The target is a Tetracyclin repressor-like C-terminal domain-containing protein from Gammaproteobacteria: MRFWKIGPVIAYDSNLPVVTNFRHSVTVLVEIFNGPYGRLLQHLLGAAQSDPELGEAFAKRWIEPRRQMGREAIVEAVKKGELDPELDPELSMDLIYGVVYYRLTVSFSAMDDGFIEAIVDRDLGGYLVGRSV

The starting binder is a nanobody (VHH): QVQLVESGGGLVQAGGSLRLSCAASGFTSNIHKMWWYRQAPGKEREWVAAIRYNSPKTWYADSVKGRFTISRDNAKNTVYLQMNSLKPEDTAVYYCNVGTRISSYYVEHYWGQGTQVTVSA

Co-folded model of the target and the binder:
Amino acid sequence: MRFWKIGPVIAYDSNLPVVTNFRHSVTVLVEIFNGPYGRLLQHLLGAAQSDPELGEAFAKRWIEPRRQMGREAIVEAVKKGELDPELDPELSMDLIYGVVYYRLTVSFSAMDDGFIEAIVDRDLGGYLVGRSV
Amino acid sequence: QVQLVESGGGLVQAGGSLRLSCAASGFTSNIHKMWWYRQAPGKEREWVAAIRYNSPKTWYADSVKGRFTISRDNAKNTVYLQMNSLKPEDTAVYYCNVGTRISSYYVEHYWGQGTQVTVSA
């Protein structure tokens, strides 16, 4: 089974606020893990720790495409003046998605809409630039 | 009451220079950063340059790097944009933005009214 086809990478809508795009992206990821293939993906994450070929495939086929999409969204948001250019895109994505995978693989804690909003807002909030009226 | 007033815009020929100023009043000592943005007719606003209030750190959009210089005078709470080697593509309304840090997770932003820069061929 080609596990990376279980959940498509969601294209960001440049007409929406960057916070909205990231909340949506995280929501889609969480829904995949709460859906019918979530347990399979959790087992794959566990197996990836001791199987270098699976670990490499997961990083290249699942993780990197999602990071690339987020990277592009941040670059565009900075260009458009939504985000402070001081924001580190790699650290930002580590902070947002790292907490998702922590809850999924370490704490086994629920992830609801309130949690998703909180982590995105906490990461991006200090770098948002207000739009003029 | 917070106010930002841009000045220094005008008409200039390609290859010329202009210096924009943005005078800020009504701010406390919690100013974090100052920005310049621009918006051409029919286009979305785009970021131009940024400067930290309390350090020499600066950032520039690729389209202006090497031609524009952002600077500040904290005693006057004024930010400047020196624009050299101007091109017709630089034609836009230029806006000043000042950010004040409210918390680790929130910066409040204030916008000026804008000043027109027109670069003729």

Residues are numbered sequentially along each chain, without an antibody numbering scheme. All structures and binding effects described here are computed predictions, not measurements.

The site joins two stretches of the target. One runs from helical V78, K79 and K80 into a loop bearing G81, D84, P85 and E86. The other runs from helical R122 and G125 into the loop from G126 to R131. The nanobody meets them with all three CDRs and part of its framework. Each variant mutates the parent sequence, the best nanobody so far.

## Variant 1: two CDR3 side chains

V107->Q and H109->W come together. V107 grazes the target's G125, G126 and L128, while H109 hydrogen-bonds to the backbone of L128 and rests on V129 and G130. The modelled interaction gets much weaker, and no reliable pose emerges. Tryptophan may be too bulky to keep histidine's bond, though either mutation could be responsible.

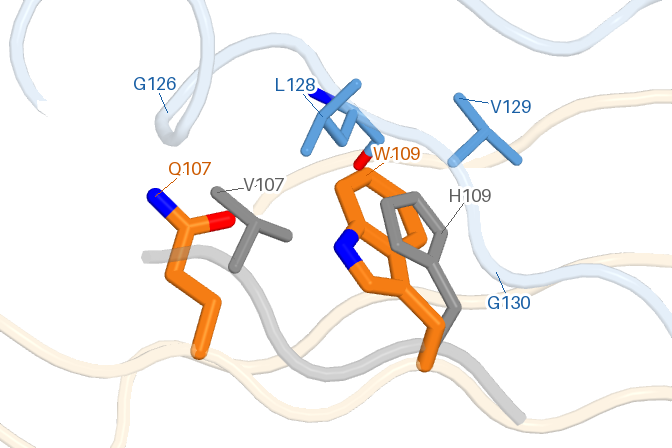
V107->Q and H109->W, overlaid on the parent's pose near target G126 and L128 to G130, with old side chains gray, new ones orange and target residues blue. Only one of the repeated predictions is pictured each time, with dashes for its possible hydrogen bonds; the description keeps to bonds found in a majority of the models.

## Variant 2: positions 97 and 101

N97->S and R101->P alter CDR3 residues that brush the target, N97 at V129 and G130, R101 at G126. The pair comes out far behind in the prediction, with no dependable placement. Such light contacts explain little, so a change in loop shape is one possibility.

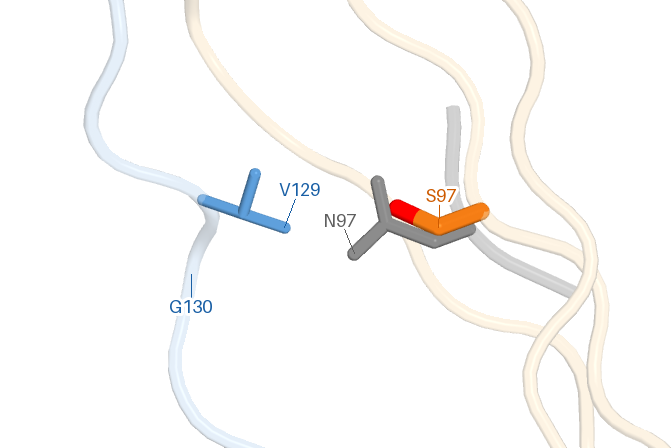
N97->S beside target V129 and G130.

## Variant 3: an acid at 106

Y106->E replaces a CDR3 tyrosine that just reaches the target's G125 and G126. This variant is predicted to bind much worse, and its pose is uncertain. A negative charge may be unwelcome here, though the contacts do not show why.

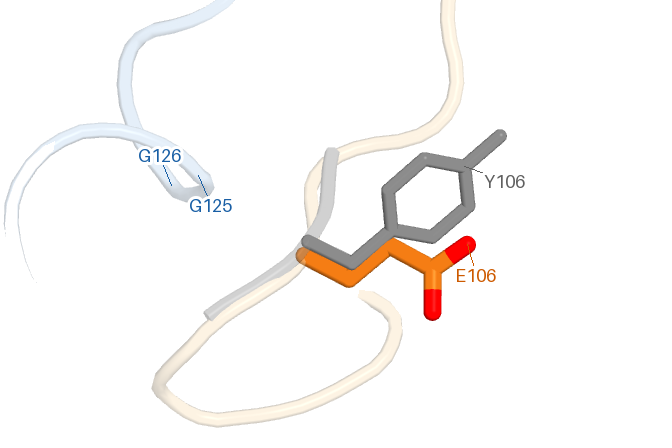
Y106->E beside target G125 and G126.

## Variant 4: proline and aspartate in CDR3

Y106->P accompanies H109->D, changing both the light contact with the target's G125 and G126 and the histidine bonded to its L128 backbone. Together they are expected to hurt badly, and the model finds no convincing complex. Proline may distort the loop, and aspartate lacks the ring that lies on the target's V129.

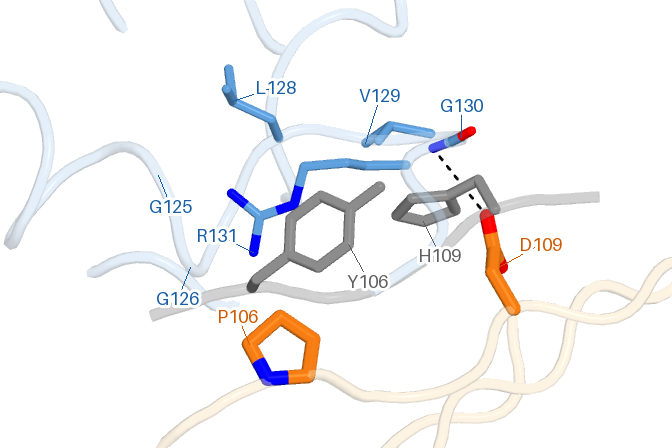
Y106->P and H109->D near target G125, G126 and L128 to R131.

## Variant 5: two CDR1 rings

H32->K and W35->H change CDR1, where H32 skims the target's D84 and W35 presses against D84 and V129. The modelled interaction weakens sharply, leaving no trustworthy pose. Shrinking a tryptophan that spans both target loops is a plausible cause, but the lysine may contribute.

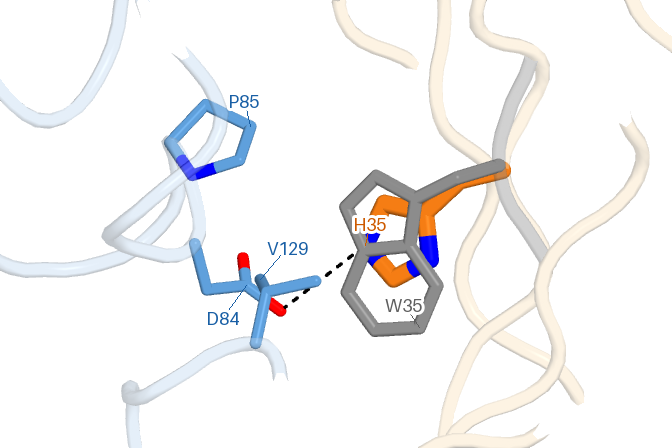
W35->H near target D84, P85 and V129.

## Variant 6: tyrosine at 52

R52->Y replaces the CDR2 arginine that forms a salt bridge with the target's E86. Predicted binding is far worse, with no settled arrangement of the chains. A neutral tyrosine cannot complement the acid's charge, which probably accounts for the loss.

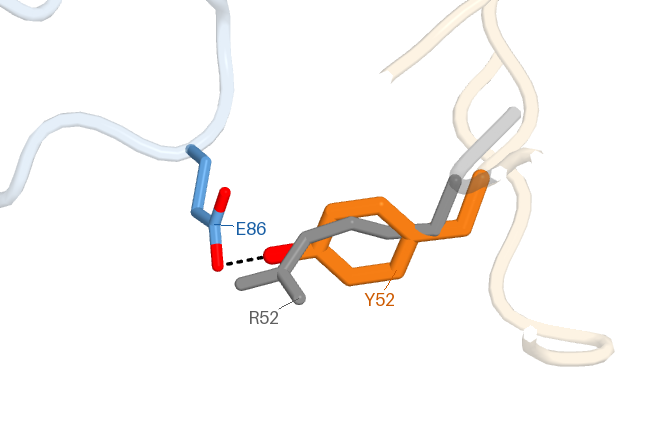
R52->Y beside target E86.

## Variant 7: arginine at 59

W59->R exchanges a CDR2 tryptophan lying against the target's P85 and E86. The variant falls well behind in the prediction and cannot be placed with confidence. Although arginine could pair with E86, the position appears to need a broad ring, a classic partner for proline.

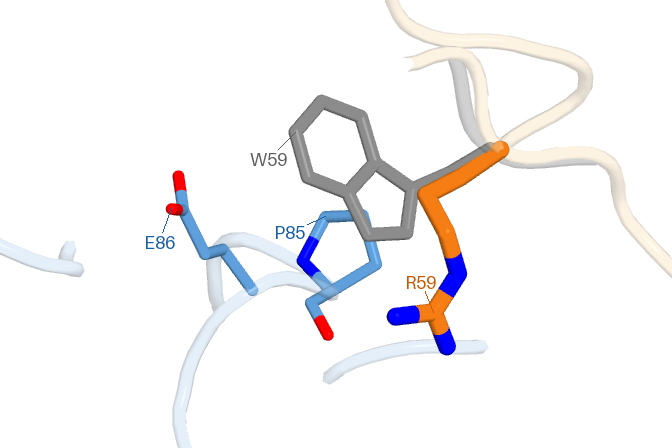
W59->R, overlaid on the parent's pose beside target P85 and E86.

## Variant 8: lysine at 105

Y105->K alters a CDR3 tyrosine that both leans on and hydrogen-bonds to the target's R122, while its backbone bonds to that of G126. The mutation is expected to hurt, and the pose becomes unreliable. Lysine could keep the backbone bond, so the likelier problem is a positive charge replacing a ring beside an arginine.

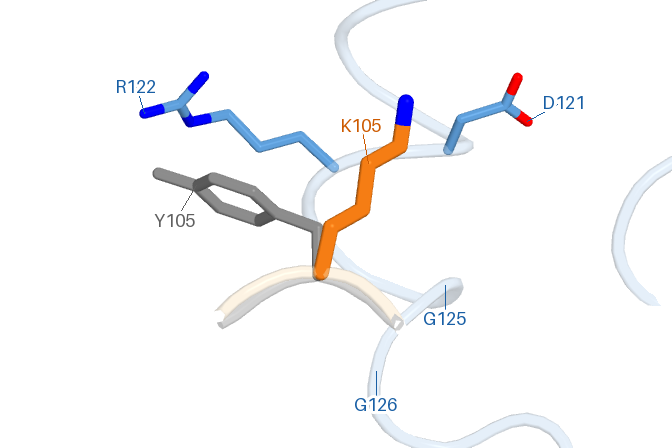
Y105->K near target D121, R122, G125 and G126.

## Variant 9: positions 30 and 106

N30->S, at a CDR1 position without lasting target contact, joins Y106->E beside the target's G125 and G126. The pair is predicted to bind much worse and gives no credible pose. Y106->E does the same alone, so the serine evidently offers no rescue.

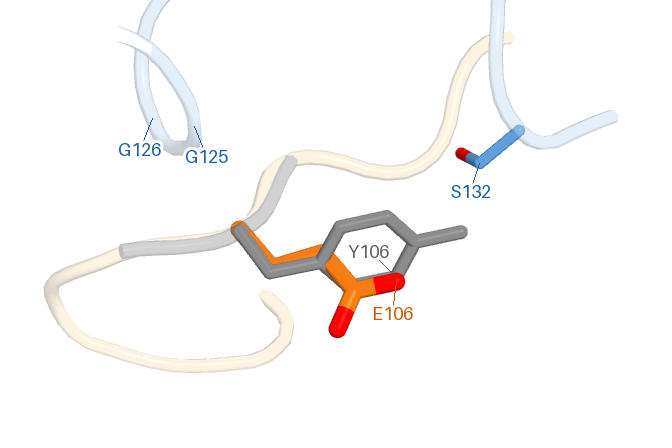
Y106->E near target G125, G126 and S132.

## Variant 10: positions 97 and 107

N97->D and V107->Y change two lightly engaged CDR3 residues, one by the target's V129 and G130, the other by G125, G126 and L128. The modelled interaction gets far weaker, with no clear docking position. Added charge or added bulk could be the cause; the two cannot be separated.

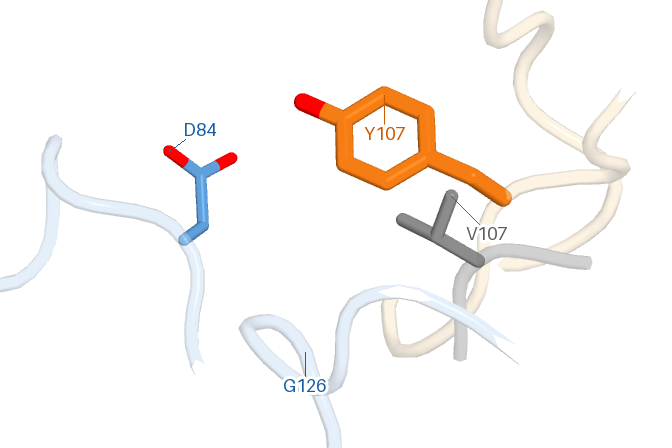
V107->Y near target D84 and G126.

## Variant 11: positions 55 and 108

S55->D in CDR2 and E108->I in CDR3 replace residues with no persistent target contact. The variant comes out ahead in the prediction and becomes the parent sequence. Neither new residue makes a persistent contact either, so the gain is unexplained. An indirect effect on loop shape or charge distribution is possible.

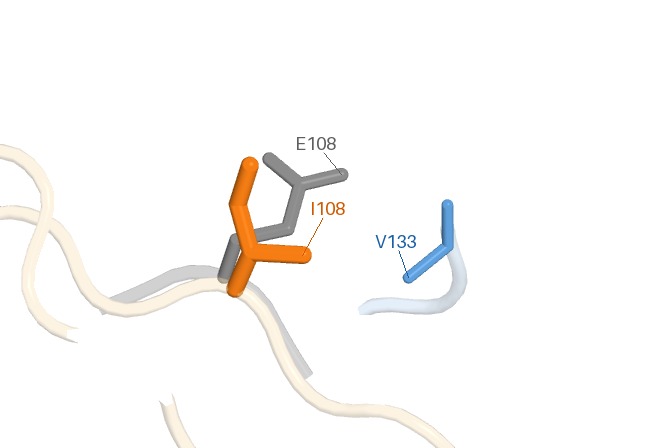
E108->I with target V133.

## Variant 12: lysine at 97

N97->K lengthens a CDR3 side chain that only brushes the target's V129. It is expected to hurt greatly, and no firm pose results. All three variants altering N97 fare poorly, suggesting that asparagine's particular size and hydrogen bonding support the loop.

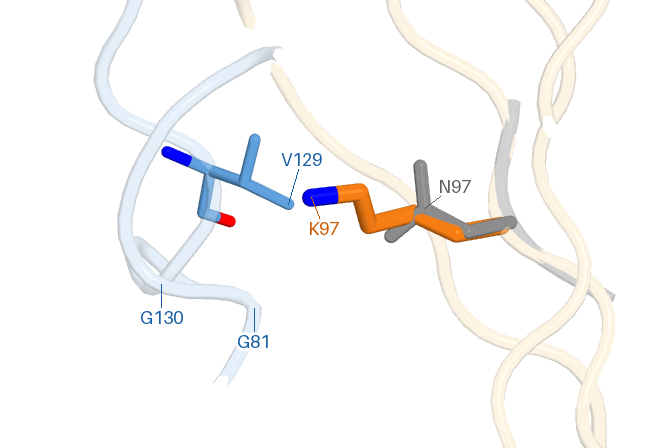
N97->K, overlaid on the parent's pose near target G81, V129 and G130.

## Variant 13: positions 33 and 109

K33->H is paired with H109->R. In CDR1, K33 lies against the target's D84 and E86 and forms salt bridges with both; H109 bonds to the target's L128 backbone and covers V129. The variant is predicted to bind far worse, without a reliable pose. Mostly neutral histidine is a poor substitute for lysine between two acids, although H109->R may share the blame.

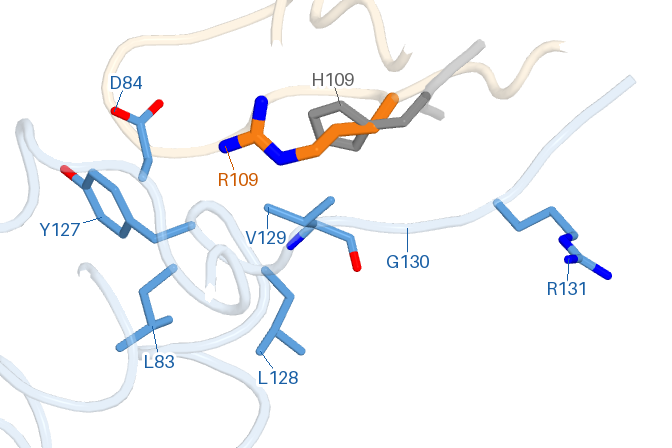
H109->R near target L83, D84 and Y127 to R131.

## Variant 14: proline at 104

S104->P changes a CDR3 serine in glancing contact with the target's G126. The modelled interaction gets stronger, and the mutation is carried forward. Proline makes the same faint contact, so it may work by stiffening the loop next to the nanobody's Y105.

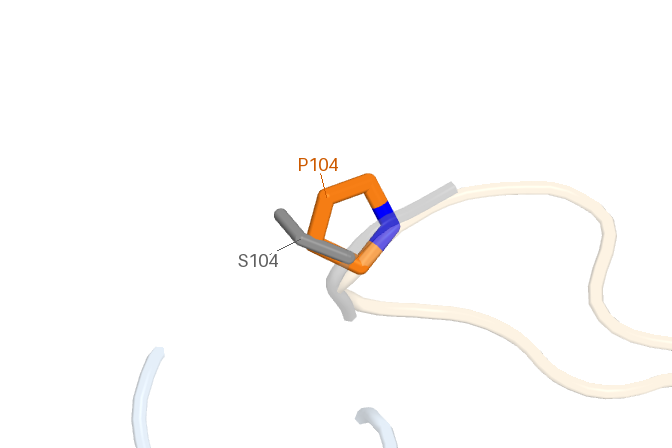
S104->P, with no target residue close enough to be drawn.

## Variant 15: arginine at 106

Y106->R replaces the tyrosine, which now skims the target's G125, G126 and V133. Predicted binding is essentially unchanged, and the parent sequence stays. Arginine still grazes both glycines, suggesting that this position needs no aromatic ring and accepts positive charge more readily than negative.

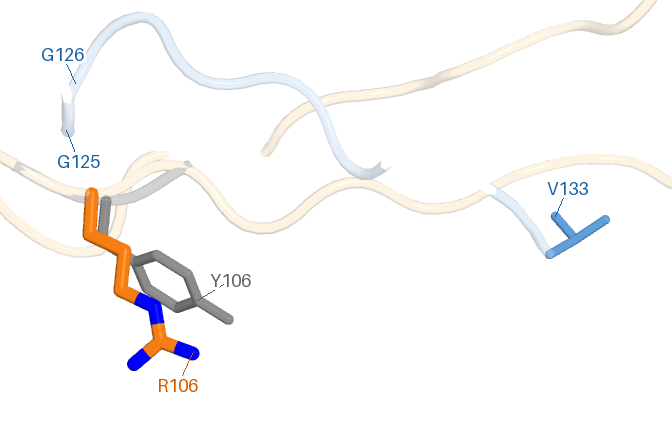
Y106->R near target G125, G126 and V133.

## Variant 16: neighbours 106 and 107

Y106->R returns with V107->P. Y106 lightly meets the target's G125, G126 and V133, and V107 its G126 and L128. The pair comes out far behind in the prediction, with its pose in doubt. Because the arginine alone makes little difference, suspicion falls on proline, which removes a backbone NH and may bend CDR3 unfavorably.

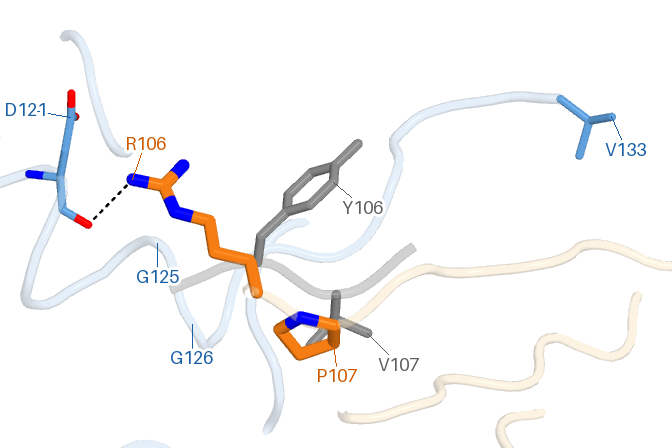
Y106->R and V107->P near target D121, G125, G126 and V133.

## Variant 17: positions 32 and 106

H32->D and Y106->L replace two marginal contacts, H32 with the target's D84 and Y106 with its G125, G126 and V133. The combination is predicted to bind better and becomes the parent sequence. L106 still brushes the glycines, and the nanobody's W35 now also rests on the target's P85. That added packing may outweigh placing D32 near the like-charged D84, but neither mutation can be credited alone.

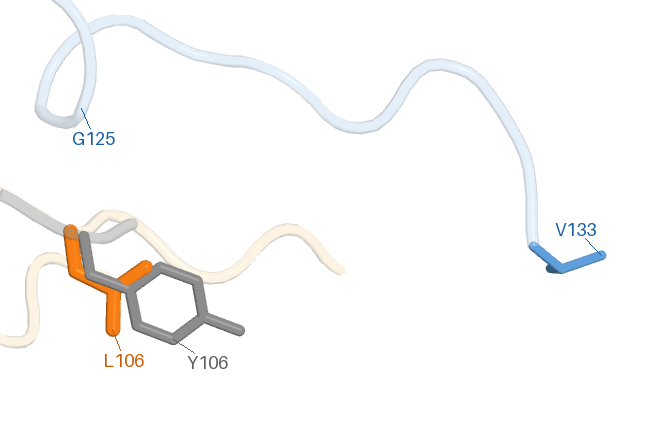
Y106->L near target G125 and V133.

## Variant 18: an acid at 52

R52->E reverses the charge of the arginine paired with the target's E86. The modelled interaction gets much weaker, and the parent sequence is retained. E52 sits close to E86, probably turning attraction into repulsion, and new packing of the nanobody's V107 on the target's G126 does not compensate.

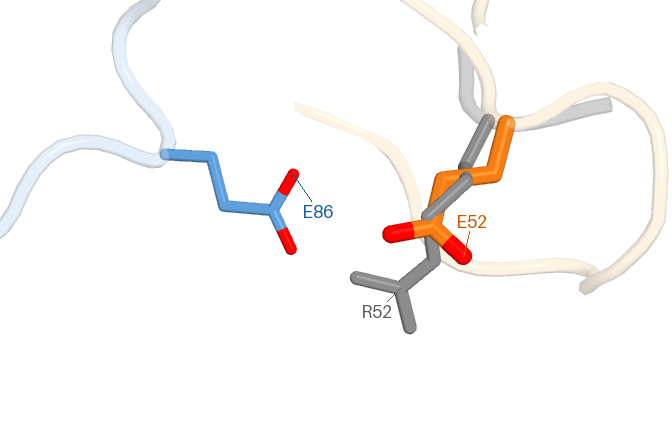
R52->E beside target E86.

## What the predictions favor

The best design overall is variant 17, carrying H32->D, S55->D, S104->P, Y106->L and E108->I: QVQLVESGGGLVQAGGSLRLSCAASGFTSNIDKMWWYRQAPGKEREWVAAIRYNDPKTWYADSVKGRFTISRDNAKNTVYLQMNSLKPEDTAVYYCNVGTRISPYLVIHYWGQGTQVTVSA

It is predicted to bind far better than the starting nanobody, with moderate confidence in the modelled interface.

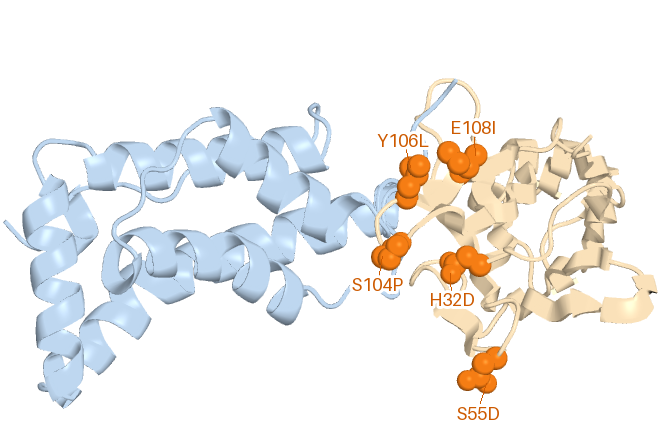
The final complex, with the target pale blue, the binder pale orange and side chains that differ from the start as orange spheres.

The predictions favor positive side chains at nanobody positions 33 and 52, facing the target's acidic D84 and E86. The evidence is clearest for R52, where both neutral and acidic replacements fare badly. They also favor broad aromatic rings, with nanobody W59 on target P85 and E86, and W35 across target D84, P85 and V129. In the framework, W47 meets the target's V78, K79 and P85, Y37 covers its G81, and E44 pairs with its K80, though these positions are untested.

The target's glycine-rich stretch offers backbone hydrogen bonds. In the final design, nanobody R101 and Y105 bond to the backbone of G126, and H109 to that of L128. The predictions prefer tyrosine to lysine against the target's R122. Histidine appears best kept at 109, although it, K33 and W35 are only ever mutated alongside another residue.

The predicted gains come from nanobody positions with little or no direct contact, including proline at 104, yet light contact does not make a position free to change. The results argue against glutamate at 106, proline at 107, replacing N97, and giving up the charges and rings that face the target's D84 to E86 loop.